The surface this antibody covers on EthD, the ethyl tert-butyl ether degradation protein from Actinomycetes, is largely helical and rich in alanine. Acidic residues line one edge, and a few nonpolar residues from neighboring strands and loops fill in the other side. Every structure here was modelled and every outcome computed, so any statement about binding is a prediction, not a measurement.

Target sequence: MTKLVVLYGNPTHPTEFDDYFIKTHLPLVERMPRVRGVDHGHVRSLDGSAPPYFLSVQVVFDSLDDLEAATASAEGQAAAADVANFATGGATIFVQDASPKGTTR

Starting antibody, heavy then light variable domain: VH: EVKLVESGEGLVKPGGSLKLSCAASGFTMSSFEMSWVRQTPEKRLDWVAYISMRGSVKYYADTVKGRFTISRDNARNTLYLQMSSLKSEDTAMYYCTRRAFFSISEEDNVWGTGTTVTVSS VL: DIVMTQSQKFMSTSVGDRVSVTCKASQNVELLVAWYQQKSGQSPKVVIYSGTKRASGVPDRFTGSGSGTDFTLTISNVQSEDLAEYFCHQRLQFPYTFGGGTKLEIK

Modelled complex:
Amino acid sequence: MTKLVVLYGNPTHPTEFDDYFIKTHLPLVERMPRVRGVDHGHVRSLDGSAPPYFLSVQVVFDSLDDLEAATASAEGQAAAADVANFATGGATIFVQDASPKGTTR
Amino acid sequence: EVKLVESGEGLVKPGGSLKLSCAASGFTMSSFEMSWVRQTPEKRLDWVAYISMRGSVKYYADTVKGRFTISRDNARNTLYLQMSSLKSEDTAMYYCTRRAFFSISEEDNVWGTGTTVTVSS
Amino acid sequence: DIVMTQSQKFMSTSVGDRVSVTCKASQNVELLVAWYQQKSGQSPKVVIYSGTKRASGVPDRFTGSGSGTDFTLTISNVQSEDLAEYFCHQRLQFPYTFGGGTKLEIK
């Protein structure tokens, strides 16, 4: 399985961020073709200090080909555009490749 | 330094063929989506074709569908545009472009220097 | 296809002025609009992306505004080096389309 990973930086208004993400952004992400699931969660530092990120999101696909089809689609482009509407702390985005141990791509 | 350099310029008759190349340097091309964009003599910018990081998804402008083929050789860090059945309307400066995956940051967007295709009798 | 319309083909201004280049999309494109600057003899260069975000190295006098269908690139305190053609561009859906361009002339 291949994941699109999004790490959101700390927003200026965390409650507004959470409301928008759940009610508006997450449904757009779930409309992307070939999505197997979307995992998300707030983060915290192990030592209790302020963490470098606010929310971690993983969009799960069966393969890199499926991830590419999803991101190239109209739905994928709309989800990308919507990030500007709520991500006041920025977003770091990358692909997590399938584990070689699993031999799944 | 990140660079994109197009080549394959030519003067071609209508109905002819031409293959453009785009050499990428300073980065690993397989991490990027790629496109061709052309600028007509009237300065209009037209997107031509798109190819995903691994080449599994390709899109074409309606005006070039069936005549142009985008491809990539990631091992050689090179993008291609095979053009056939060329028309006078295809006369333009052709740019290759790269785009960051999922297109959130324009800081990773790079345009090449361009190569000229002229289609005339 | 989404048509991007720049109704102003030419604009003439003086150094120090404030100018606004407008662009209208034929349908809602949300914030997926970029503005490109092209100086004579050069390839296009992005100055604004995601509707409002300034690209790296672009002076603070460039600002992007708007959402949905109406977009504006504003250049405050215009400088002589801002002489260029400016294009809006949408990336909501294929085919990704450009506006017809607005040529800014400095007197």
């Amino acid at each position: 399985m291949t994941k699109l990973v999004v790490l959101y930086g700390n927003p200026t208004h965390p409650t507004e961020f959470d409301d928008y993400f759940i009610k508006t952004h997450l449904p757009l992400v779930e409309r992307m073709p070939r999505v197997r699931g979307v995992d998300h969660g707030h983060v915290r530092s192990l030592d209790g200090s302020a963490p470098p990120y606010f929310l971690s999101v993983q969009v799960v696909f069966d393969s890199l080909d499926d991830l590419e089809a999803a991101t190239a689609s109209a739905e994928g482009q709309a989800a990308a555009a919507d990030v500007a509407n709520f991500a006041t702390g920025g977003a770091t985005i990358f692909v997590q490749d399938a584990s070689p141990k699993g031999t799944t791509r | 330094e990140v660079k994109l350099v197009e080549s394959g310029e030519g003067l071609v008759k209508p109905g002819g063929s031409l293959k453009l190349s785009c050499a990428a340097s300073g980065f690993t091309m397989s991490s990027f989506e790629m496109s061709w964009v052309r600028q007509t003599p009237e300065k209009r910018l037209d997107w031509v074709a798109y190819i995903s990081m691994r080449g599994s998804v390709k899109y074409y402008a309606d005006t070039v569908k069936g005549r142009f083929t985008i491809s990539r050789d990631n091992a050689r860090n090179t993008l291609y545009l095979q053009m056939s059945s060329l028309k006078s309307e295809d006369t333009a400066m052709y740019y290759c472009t790269r785009r960051a995956f999922f297109s959130i940051s324009e800081e990773d967007n790079v345009w090449g220097t361009g190569t000229t295709v002229t289609v005339s009798s | 296809d989404i048509v991007m319309t720049q109704s102003q083909k030419f604009m003439s201004t003086s150094v120090g002025d404030r100018v606004s280049v407008t662009c209208k999309a034929s349908q809602n494109v949300e914030l997926l609009v970029a503005w490109y600057q092209q100086k004579s003899g050069q390839s296009p260069k992005v100055v604004i992306y995601s509707g409002t975000k300034r690209a790296s190295g672009v002076p603070d006098r460039f600002t992007g505004s708007g959402s949905g269908t109406d977009f504006t690139l504003t250049i405050s305190n215009v400088q002589s080096e801002d002489l260029a053609e400016y294009f809006c561009h949408q990336r909501l859906q294929f085919p990704y389309t450009f506006g017809g361009g607005t040529k800014l002339e400095i007197k």

Numbering is sequential along each chain. Binder residues are labelled heavy or light; residues without a chain label belong to the target.

In the starting model, the second heavy-chain loop lay along the acidic edge. Heavy Ser52 and Ser56 hydrogen-bonded to Glu68, heavy Arg54 formed a salt bridge with Asp65, and heavy Tyr50 and Val57 packed on Ala72. The third heavy-chain loop covered the nonpolar side, with heavy Phe101 on Leu4 and Thr71, heavy Phe102 on Leu4, Ala80 and Ile93, and heavy Ile104 on Val83. The light chain added Leu32 on Ala81, Lys53 on Ala84 and Tyr96 on Gln77.

## Mutant 1: heavy Arg54 and Gly55

This mutant carried leucine in place of heavy Arg54 and alanine in place of heavy Gly55. Arg54 had packed on Leu64 and Glu68, paired with Asp65 and hydrogen-bonded to Glu68 through its backbone; Gly55 only grazed Glu68. Were the binder to take on both substitutions, the predicted result would be a loss of binding, so the starting design remained the incumbent. The model gave no dependable placement for either new residue. Leucine has no charge to offer Asp65, but the contacts cannot show whether that mattered.

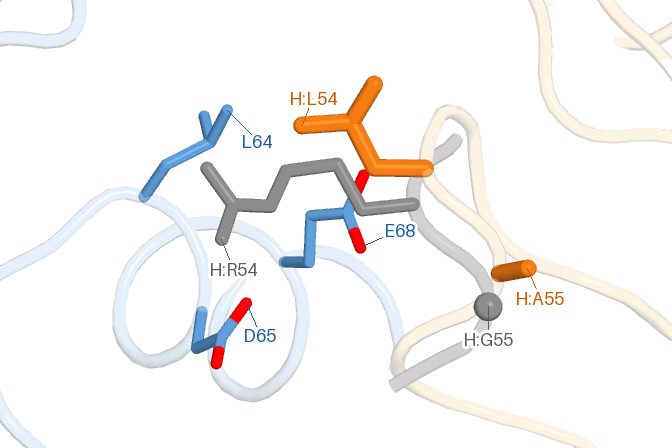
Heavy Arg54 to leucine and Gly55 to alanine, near Leu64, Asp65 and Glu68; old side chains are gray, new ones orange and target residues blue. Each close-up shows one of several predicted models, with close polar atoms joined by dashes; some don't hold up in repeat predictions, and the text doesn't count them.

## Mutant 2: heavy Ser56 and Ile104, light Glu30 and Tyr96

Here proline replaced heavy Ser56, which had hydrogen-bonded to Glu68, and glutamate replaced heavy Ile104, which had packed on Val83. In the light chain, lysine replaced Glu30, a slight neighbor of Ala78, and arginine replaced Tyr96, which had packed on Gln77. The mutant's predicted grip on the target was far looser than before, and the incumbent stood. None of the four could be placed reliably. One plausible contributor was the charge that Glu104 brought to a nonpolar patch.

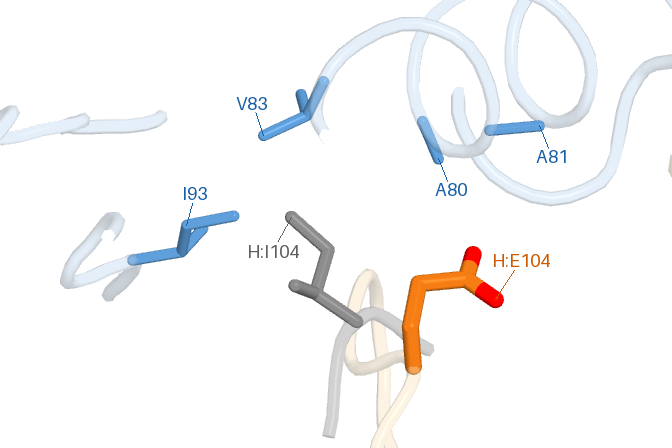
Heavy Ile104 to glutamate, with Ala80, Ala81, Val83 and Ile93.

## Mutant 3: heavy Ser52 and Phe101, light Arg91 and Leu92

Leucine took the place of heavy Ser52, which had packed on and hydrogen-bonded to Glu68, and isoleucine that of heavy Phe101, which had packed on Leu4 and Thr71. Valine replaced both light Arg91 and light Leu92, which had made only slight contact with Gln77, and in Leu92's case also with Ala74. Given these substitutions, the mutant was expected to fall far short of the incumbent, which was kept. Its pose was too uncertain to read contacts from. Leucine's side chain cannot hydrogen-bond to Glu68 as serine's did, which may have been part of the cost.

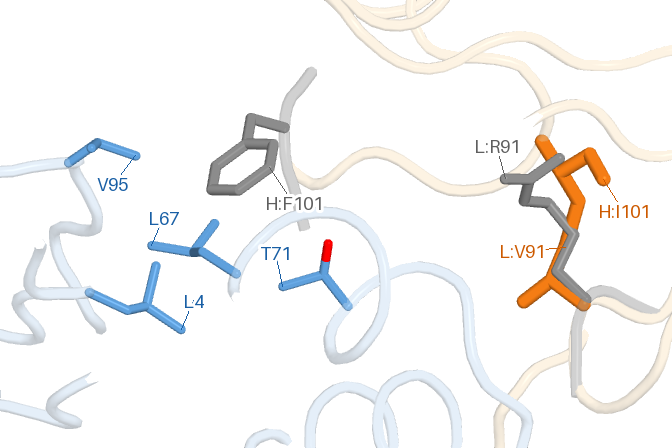
Heavy Phe101 to isoleucine and light Arg91 to valine, laid onto the earlier design's pose, with Leu4, Leu67, Thr71 and Val95.

## Mutant 4: heavy Arg54 and Phe101

This mutant had phenylalanine in place of heavy Arg54, the residue paired with Asp65 and packed on Leu64 and Glu68, and tryptophan in place of heavy Phe101, which sat on Leu4 and Thr71. By prediction it was a better binder than the incumbent, and both substitutions were carried forward. Phe54 gave up the salt bridge but kept the packing and the backbone hydrogen bond to Glu68. Trp101 still packed on Leu4 and Thr71, added Gly76, Ala80 and Ile93, and hydrogen-bonded through its side chain to the backbone of Thr71 and Gly76. The larger aromatic surface of tryptophan probably helped, though the two changes were not tested apart.

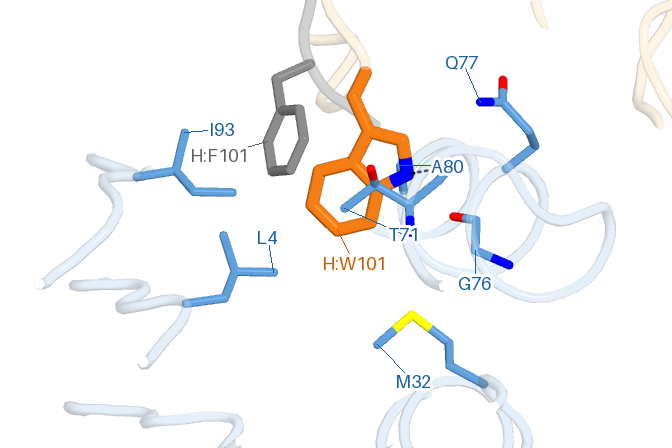
Heavy Phe101 to tryptophan, the old binder laid onto the new pose, with Leu4, Met32, Thr71, Gly76, Gln77, Ala80 and Ile93.

## Mutant 5: heavy Tyr50 and Ile104

Methionine replaced heavy Tyr50, which packed on Ala72, and asparagine replaced heavy Ile104, which in the new incumbent packed on Gly90. In this mutant the binder's hold on the target was predicted to be weaker, and the incumbent was retained. Met50 made only glancing contact with Ala72, while Asn104 packed on Ala84 instead. Heavy Glu33 also lost its hydrogen bond to Gln77, and heavy Val57 its packing on Ala72. Polar asparagine is probably a poorer match than isoleucine for this nonpolar area.

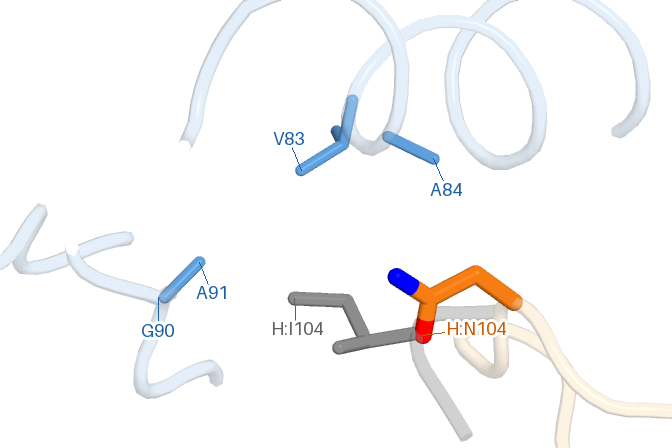
Heavy Ile104 to asparagine, with Val83, Ala84, Gly90 and Ala91.

## Mutant 6: heavy Ser56 and Trp101

Arginine replaced heavy Ser56, which packed on Asp65 and hydrogen-bonded to Glu68 through both backbone and side chain. Asparagine replaced heavy Trp101, with its broad packing and its hydrogen bonds to the backbone of Thr71 and Gly76. Were the binder to take on this pair, the predicted result would be a large loss of binding; the incumbent was unchanged. Arg56 did form a salt bridge with Asp65, but Asn101 merely brushed Thr71 and Ile93. The likely reason is that the new charge pairing did not make up for the lost aromatic surface.

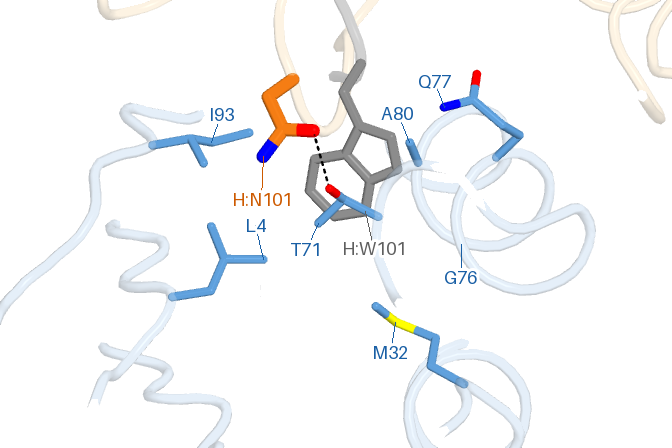
Heavy Trp101 to asparagine, with Leu4, Met32, Thr71, Gly76, Gln77, Ala80 and Ile93.

## Mutant 7: heavy Ser52 and Phe102

Tryptophan stood in for heavy Ser52, the small residue hydrogen-bonded to Glu68, and leucine for heavy Phe102, which packed on Val83, Ala91 and Ile93. The mutant's grip on the target was predicted to be much looser than before, so neither substitution was kept. No trustworthy pose emerged. Tryptophan is far bulkier than serine, and crowding beside Glu68 is one possible explanation.

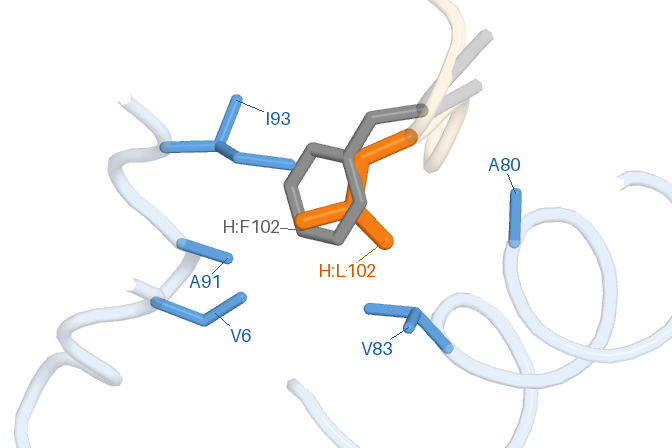
Heavy Phe102 to leucine, with Val6, Ala80, Val83, Ala91 and Ile93.

## Mutant 8: heavy Glu33, Met53, Ser56 and Tyr59

Four heavy-chain residues changed. Serine replaced Glu33, hydrogen-bonded to Gln77; isoleucine replaced Met53, which packed on Thr71 and made a backbone hydrogen bond to Glu68; alanine replaced Ser56, with its contacts to Asp65 and Glu68; and aspartate replaced Tyr59, which lightly touched Ala72. Given these substitutions, the mutant was expected to fall far short of the incumbent, which stayed in place. Ile53 and Ala56 kept their backbone hydrogen bonds to Glu68, but Ile53 lost Thr71, and Ser33 and Asp59 had no lasting target contact. The loss of two side-chain hydrogen bonds, from positions 33 and 56, may account for some of the drop.

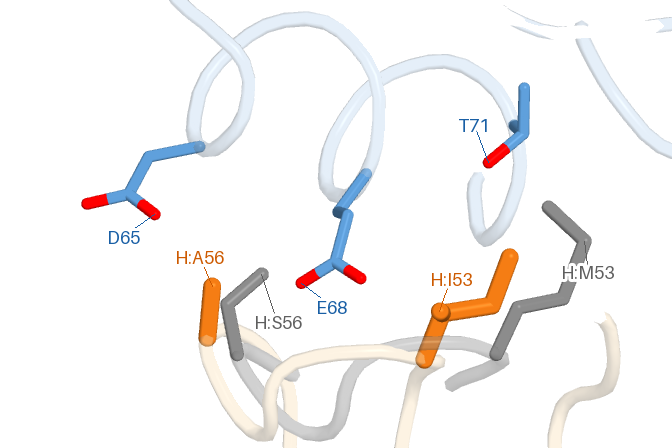
Heavy Ser56 to alanine and Met53 to isoleucine, with Asp65, Glu68 and Thr71.

## Mutant 9: light Gln93 and Phe94

Lysine replaced light Gln93, which had no lasting target contact, and leucine replaced light Phe94, which touched Ala72 only slightly. By prediction this was a better binder than the incumbent, and both substitutions were carried forward. Lys93 now made slight contact with Ala74, and Leu94 touched Ala72 much as phenylalanine had. Changes this small do not explain the gain.

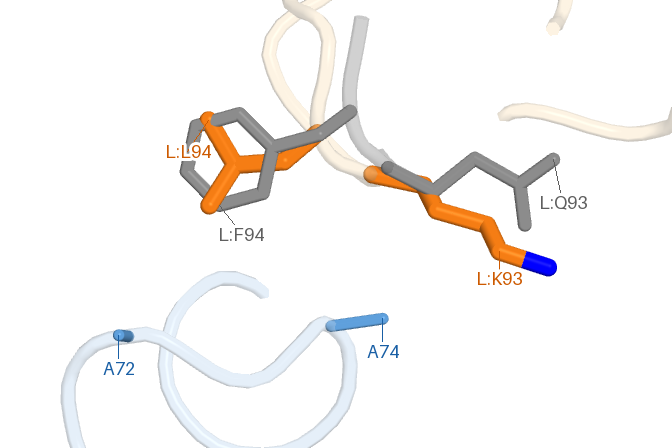
Light Phe94 to leucine and Gln93 to lysine, with Ala72 and Ala74.

## Mutant 10: heavy Ser56, Val57 and Ile104, light Leu94

Alanine replaced heavy Ser56, still bonded to Glu68 and packed on Asp65; tyrosine replaced heavy Val57, which packed on Glu68 and Ala72; and leucine replaced heavy Ile104, then in light contact with Ala84, Gly90 and Ala91. Light Leu94, a slight neighbor of Ala72, reverted to phenylalanine. In this mutant the binder's hold on the target was predicted to be far weaker, and the incumbent remained. Tyr57 gained a hydrogen bond to Arg34 and packing on Ala69 but left Ala72, while Leu104 packed on Ala84 and Gly90. Ala56 could no longer make the side-chain hydrogen bond to Glu68, a possible part of the loss.

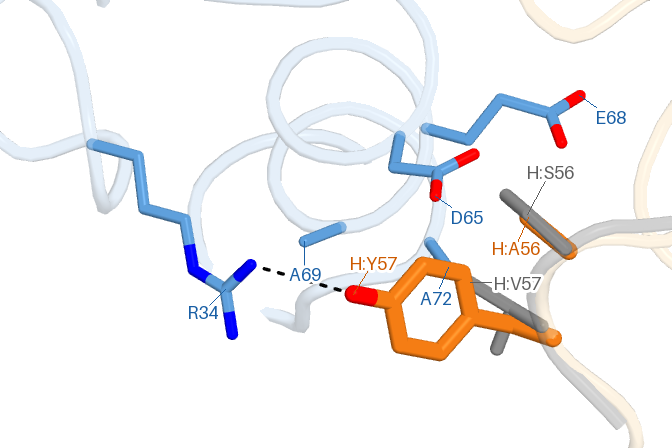
Heavy Val57 to tyrosine and Ser56 to alanine, with Arg34, Asp65, Glu68, Ala69 and Ala72.

## Mutant 11: heavy Tyr50 and Val57, light Glu30 and Lys53

Asparagine replaced heavy Tyr50, packed on Ala72, and proline replaced heavy Val57, packed on Glu68 and Ala72. In the light chain, aspartate replaced Glu30, which lightly touched Arg31 and Ala78, and leucine replaced Lys53, which packed on Ala84. Were the binder to take on all four, the predicted result would be a large loss of binding; the incumbent held. The new contacts could not be resolved. Asparagine lacks the aromatic surface that tyrosine set against Ala72, which may have contributed.

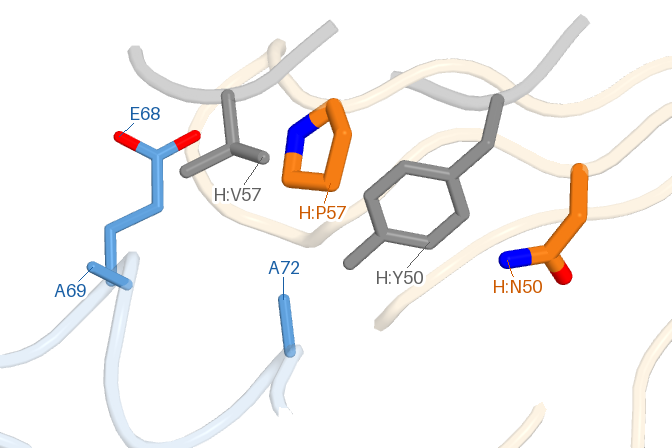
Heavy Val57 to proline and Tyr50 to asparagine, with Glu68, Ala69 and Ala72.

## Mutant 12: light Leu92 and Leu94

Tyrosine replaced light Leu92, which packed on Ala74, and phenylalanine again replaced light Leu94, which touched Ala72. The mutant's grip on the target was predicted to be looser than before, and the incumbent was kept. Tyr92 made only slight contact with Ala74, and Phe94 touched Ala72 as leucine had. The clearest change was in light Leu32, which lost its packing on Gln77 and Ala81. That may explain the result, but it cannot be traced to either substitution alone.

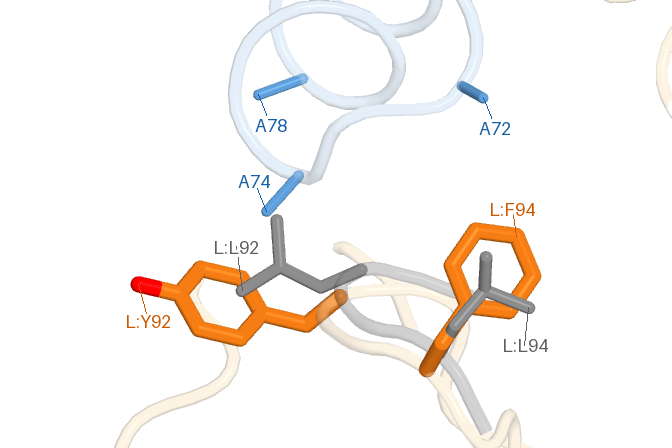
Light Leu92 to tyrosine and Leu94 to phenylalanine, with Ala72, Ala74 and Ala78.

## Mutant 13: heavy Tyr50, Gly55, Ser56 and Phe102

Arginine replaced heavy Tyr50, on Ala72; proline replaced heavy Gly55, close to Glu68; alanine replaced heavy Ser56, bonded to Glu68; and tryptophan replaced heavy Phe102, which packed on Val6, Ala80, Val83, Ala91 and Ile93. Given these substitutions, the mutant was expected to fall far short of the incumbent, and none was kept. The pose was not reliable enough to interpret. Arg50 put a charge where an aromatic ring had met an alanine, one plausible source of trouble among several.

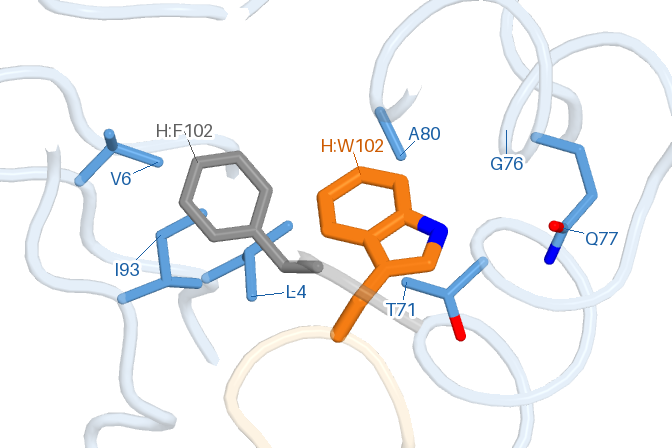
Heavy Phe102 to tryptophan, with Leu4, Val6, Thr71, Gly76, Gln77, Ala80 and Ile93.

## Mutant 14: heavy Tyr50 and light Leu32

Leucine replaced heavy Tyr50, on Ala72, and isoleucine replaced light Leu32, which packed on Gln77, Ala78 and Ala81. By prediction this was a much worse binder than the incumbent, which stayed. The model settled on no clear arrangement for either residue. Both replacements were nonpolar, so polarity is an unlikely cause; the missing aromatic ring at heavy 50 is a more plausible one.

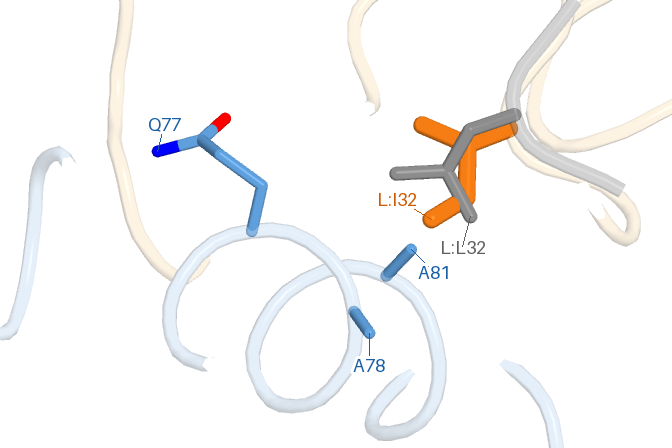
Light Leu32 to isoleucine, with Gln77, Ala78 and Ala81.

## Mutant 15: heavy Glu33, Phe102 and Asn109, light Leu92

Glutamine replaced heavy Glu33, hydrogen-bonded to Gln77; isoleucine replaced heavy Phe102, packed on Val6, Ala80, Val83, Ala91 and Ile93; glutamate replaced heavy Asn109, which had no lasting target contact; and tyrosine replaced light Leu92, on Ala74. In this mutant the binder's hold on the target was predicted to be stronger, and all four substitutions were adopted. Gln33 kept the hydrogen bond to Gln77, and Tyr92 packed on Ala74. Ile102 held Ala80, Val83 and Ile93 but gave up Val6 and Ala91, while heavy Ile104 gained Val83 and Ala91. Light Lys93 now packed on Ala74, and heavy Trp101 lost Ile93. Contacts were redistributed more than added, and they do not show which substitution mattered.

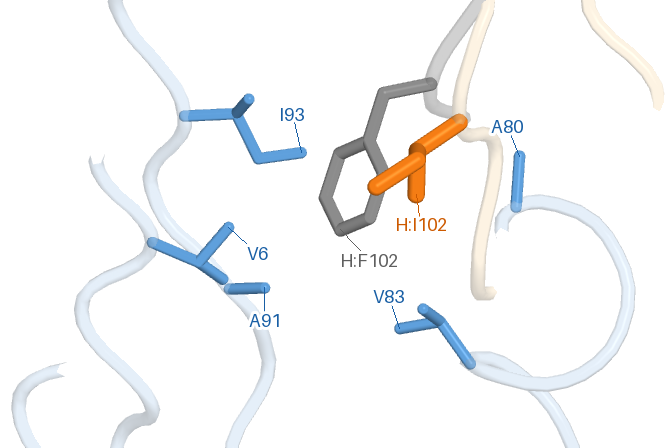
Heavy Phe102 to isoleucine, with Val6, Ala80, Val83, Ala91 and Ile93.

## The final design

Mutant 15 was the overall best, predicted to bind far better than the starting antibody, with a confidently modelled interface.

Final antibody, heavy then light variable domain: VH: EVKLVESGEGLVKPGGSLKLSCAASGFTMSSFQMSWVRQTPEKRLDWVAYISMFGSVKYYADTVKGRFTISRDNARNTLYLQMSSLKSEDTAMYYCTRRAWISISEEDEVWGTGTTVTVSS VL: DIVMTQSQKFMSTSVGDRVSVTCKASQNVELLVAWYQQKSGQSPKVVIYSGTKRASGVPDRFTGSGSGTDFTLTISNVQSEDLAEYFCHQRYKLPYTFGGGTKLEIK

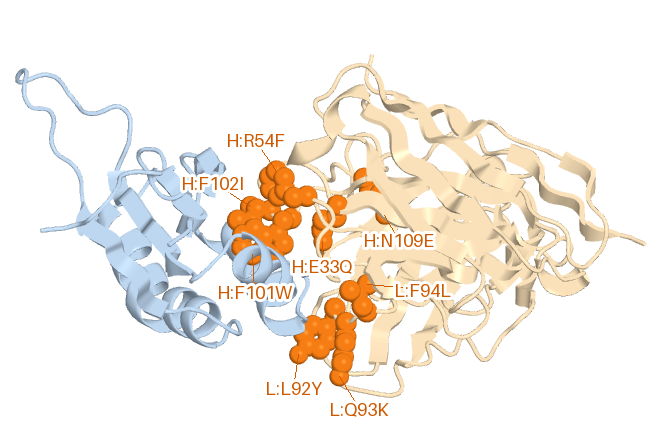
The whole final complex, target pale blue and binder pale orange, with side chains that differ from the start shown as orange spheres.

## What this target wants from a binder

Every mutant combined at least two substitutions, so these lessons describe what the predictions favor, not proven effects of single residues.

Along the acidic edge, they favor small, hydrogen-bonding serines at heavy 52 and 56, facing Glu68. Every mutant that replaced either one lost, even when arginine at 56 gained a salt bridge with Asp65. At heavy 54, phenylalanine was accepted without arginine's salt bridge, whereas leucine appeared in a losing pair.

The clearest preference in the third heavy-chain loop is a large aromatic residue at 101. Tryptophan came with a gain there; isoleucine and asparagine came with large losses. Heavy 104 is best left as isoleucine, since glutamate, asparagine and leucine all appeared in losing mutants. Heavy 102 needs a nonpolar side chain, but its shape depends on context: isoleucine was accepted, while leucine and tryptophan were in failing combinations.

Against Ala72, the predictions favor tyrosine at heavy 50 and valine at heavy 57; no replacement at either position was carried forward. At heavy 33, a side chain that can hydrogen-bond to Gln77 is favored, and glutamine served as well as glutamate.

In the light chain, leucine at 32 and tyrosine at 96 are worth keeping. Lysine at 93 and leucine at 94 arrived together with a gain, and both mutants that restored phenylalanine at 94 lost. Tyrosine at 92 lost in one setting and was accepted in another, so it should be judged alongside its neighbors. Above all, the predictions caution against placing charge on the nonpolar patch, or trading the serines that face Glu68 for bulk.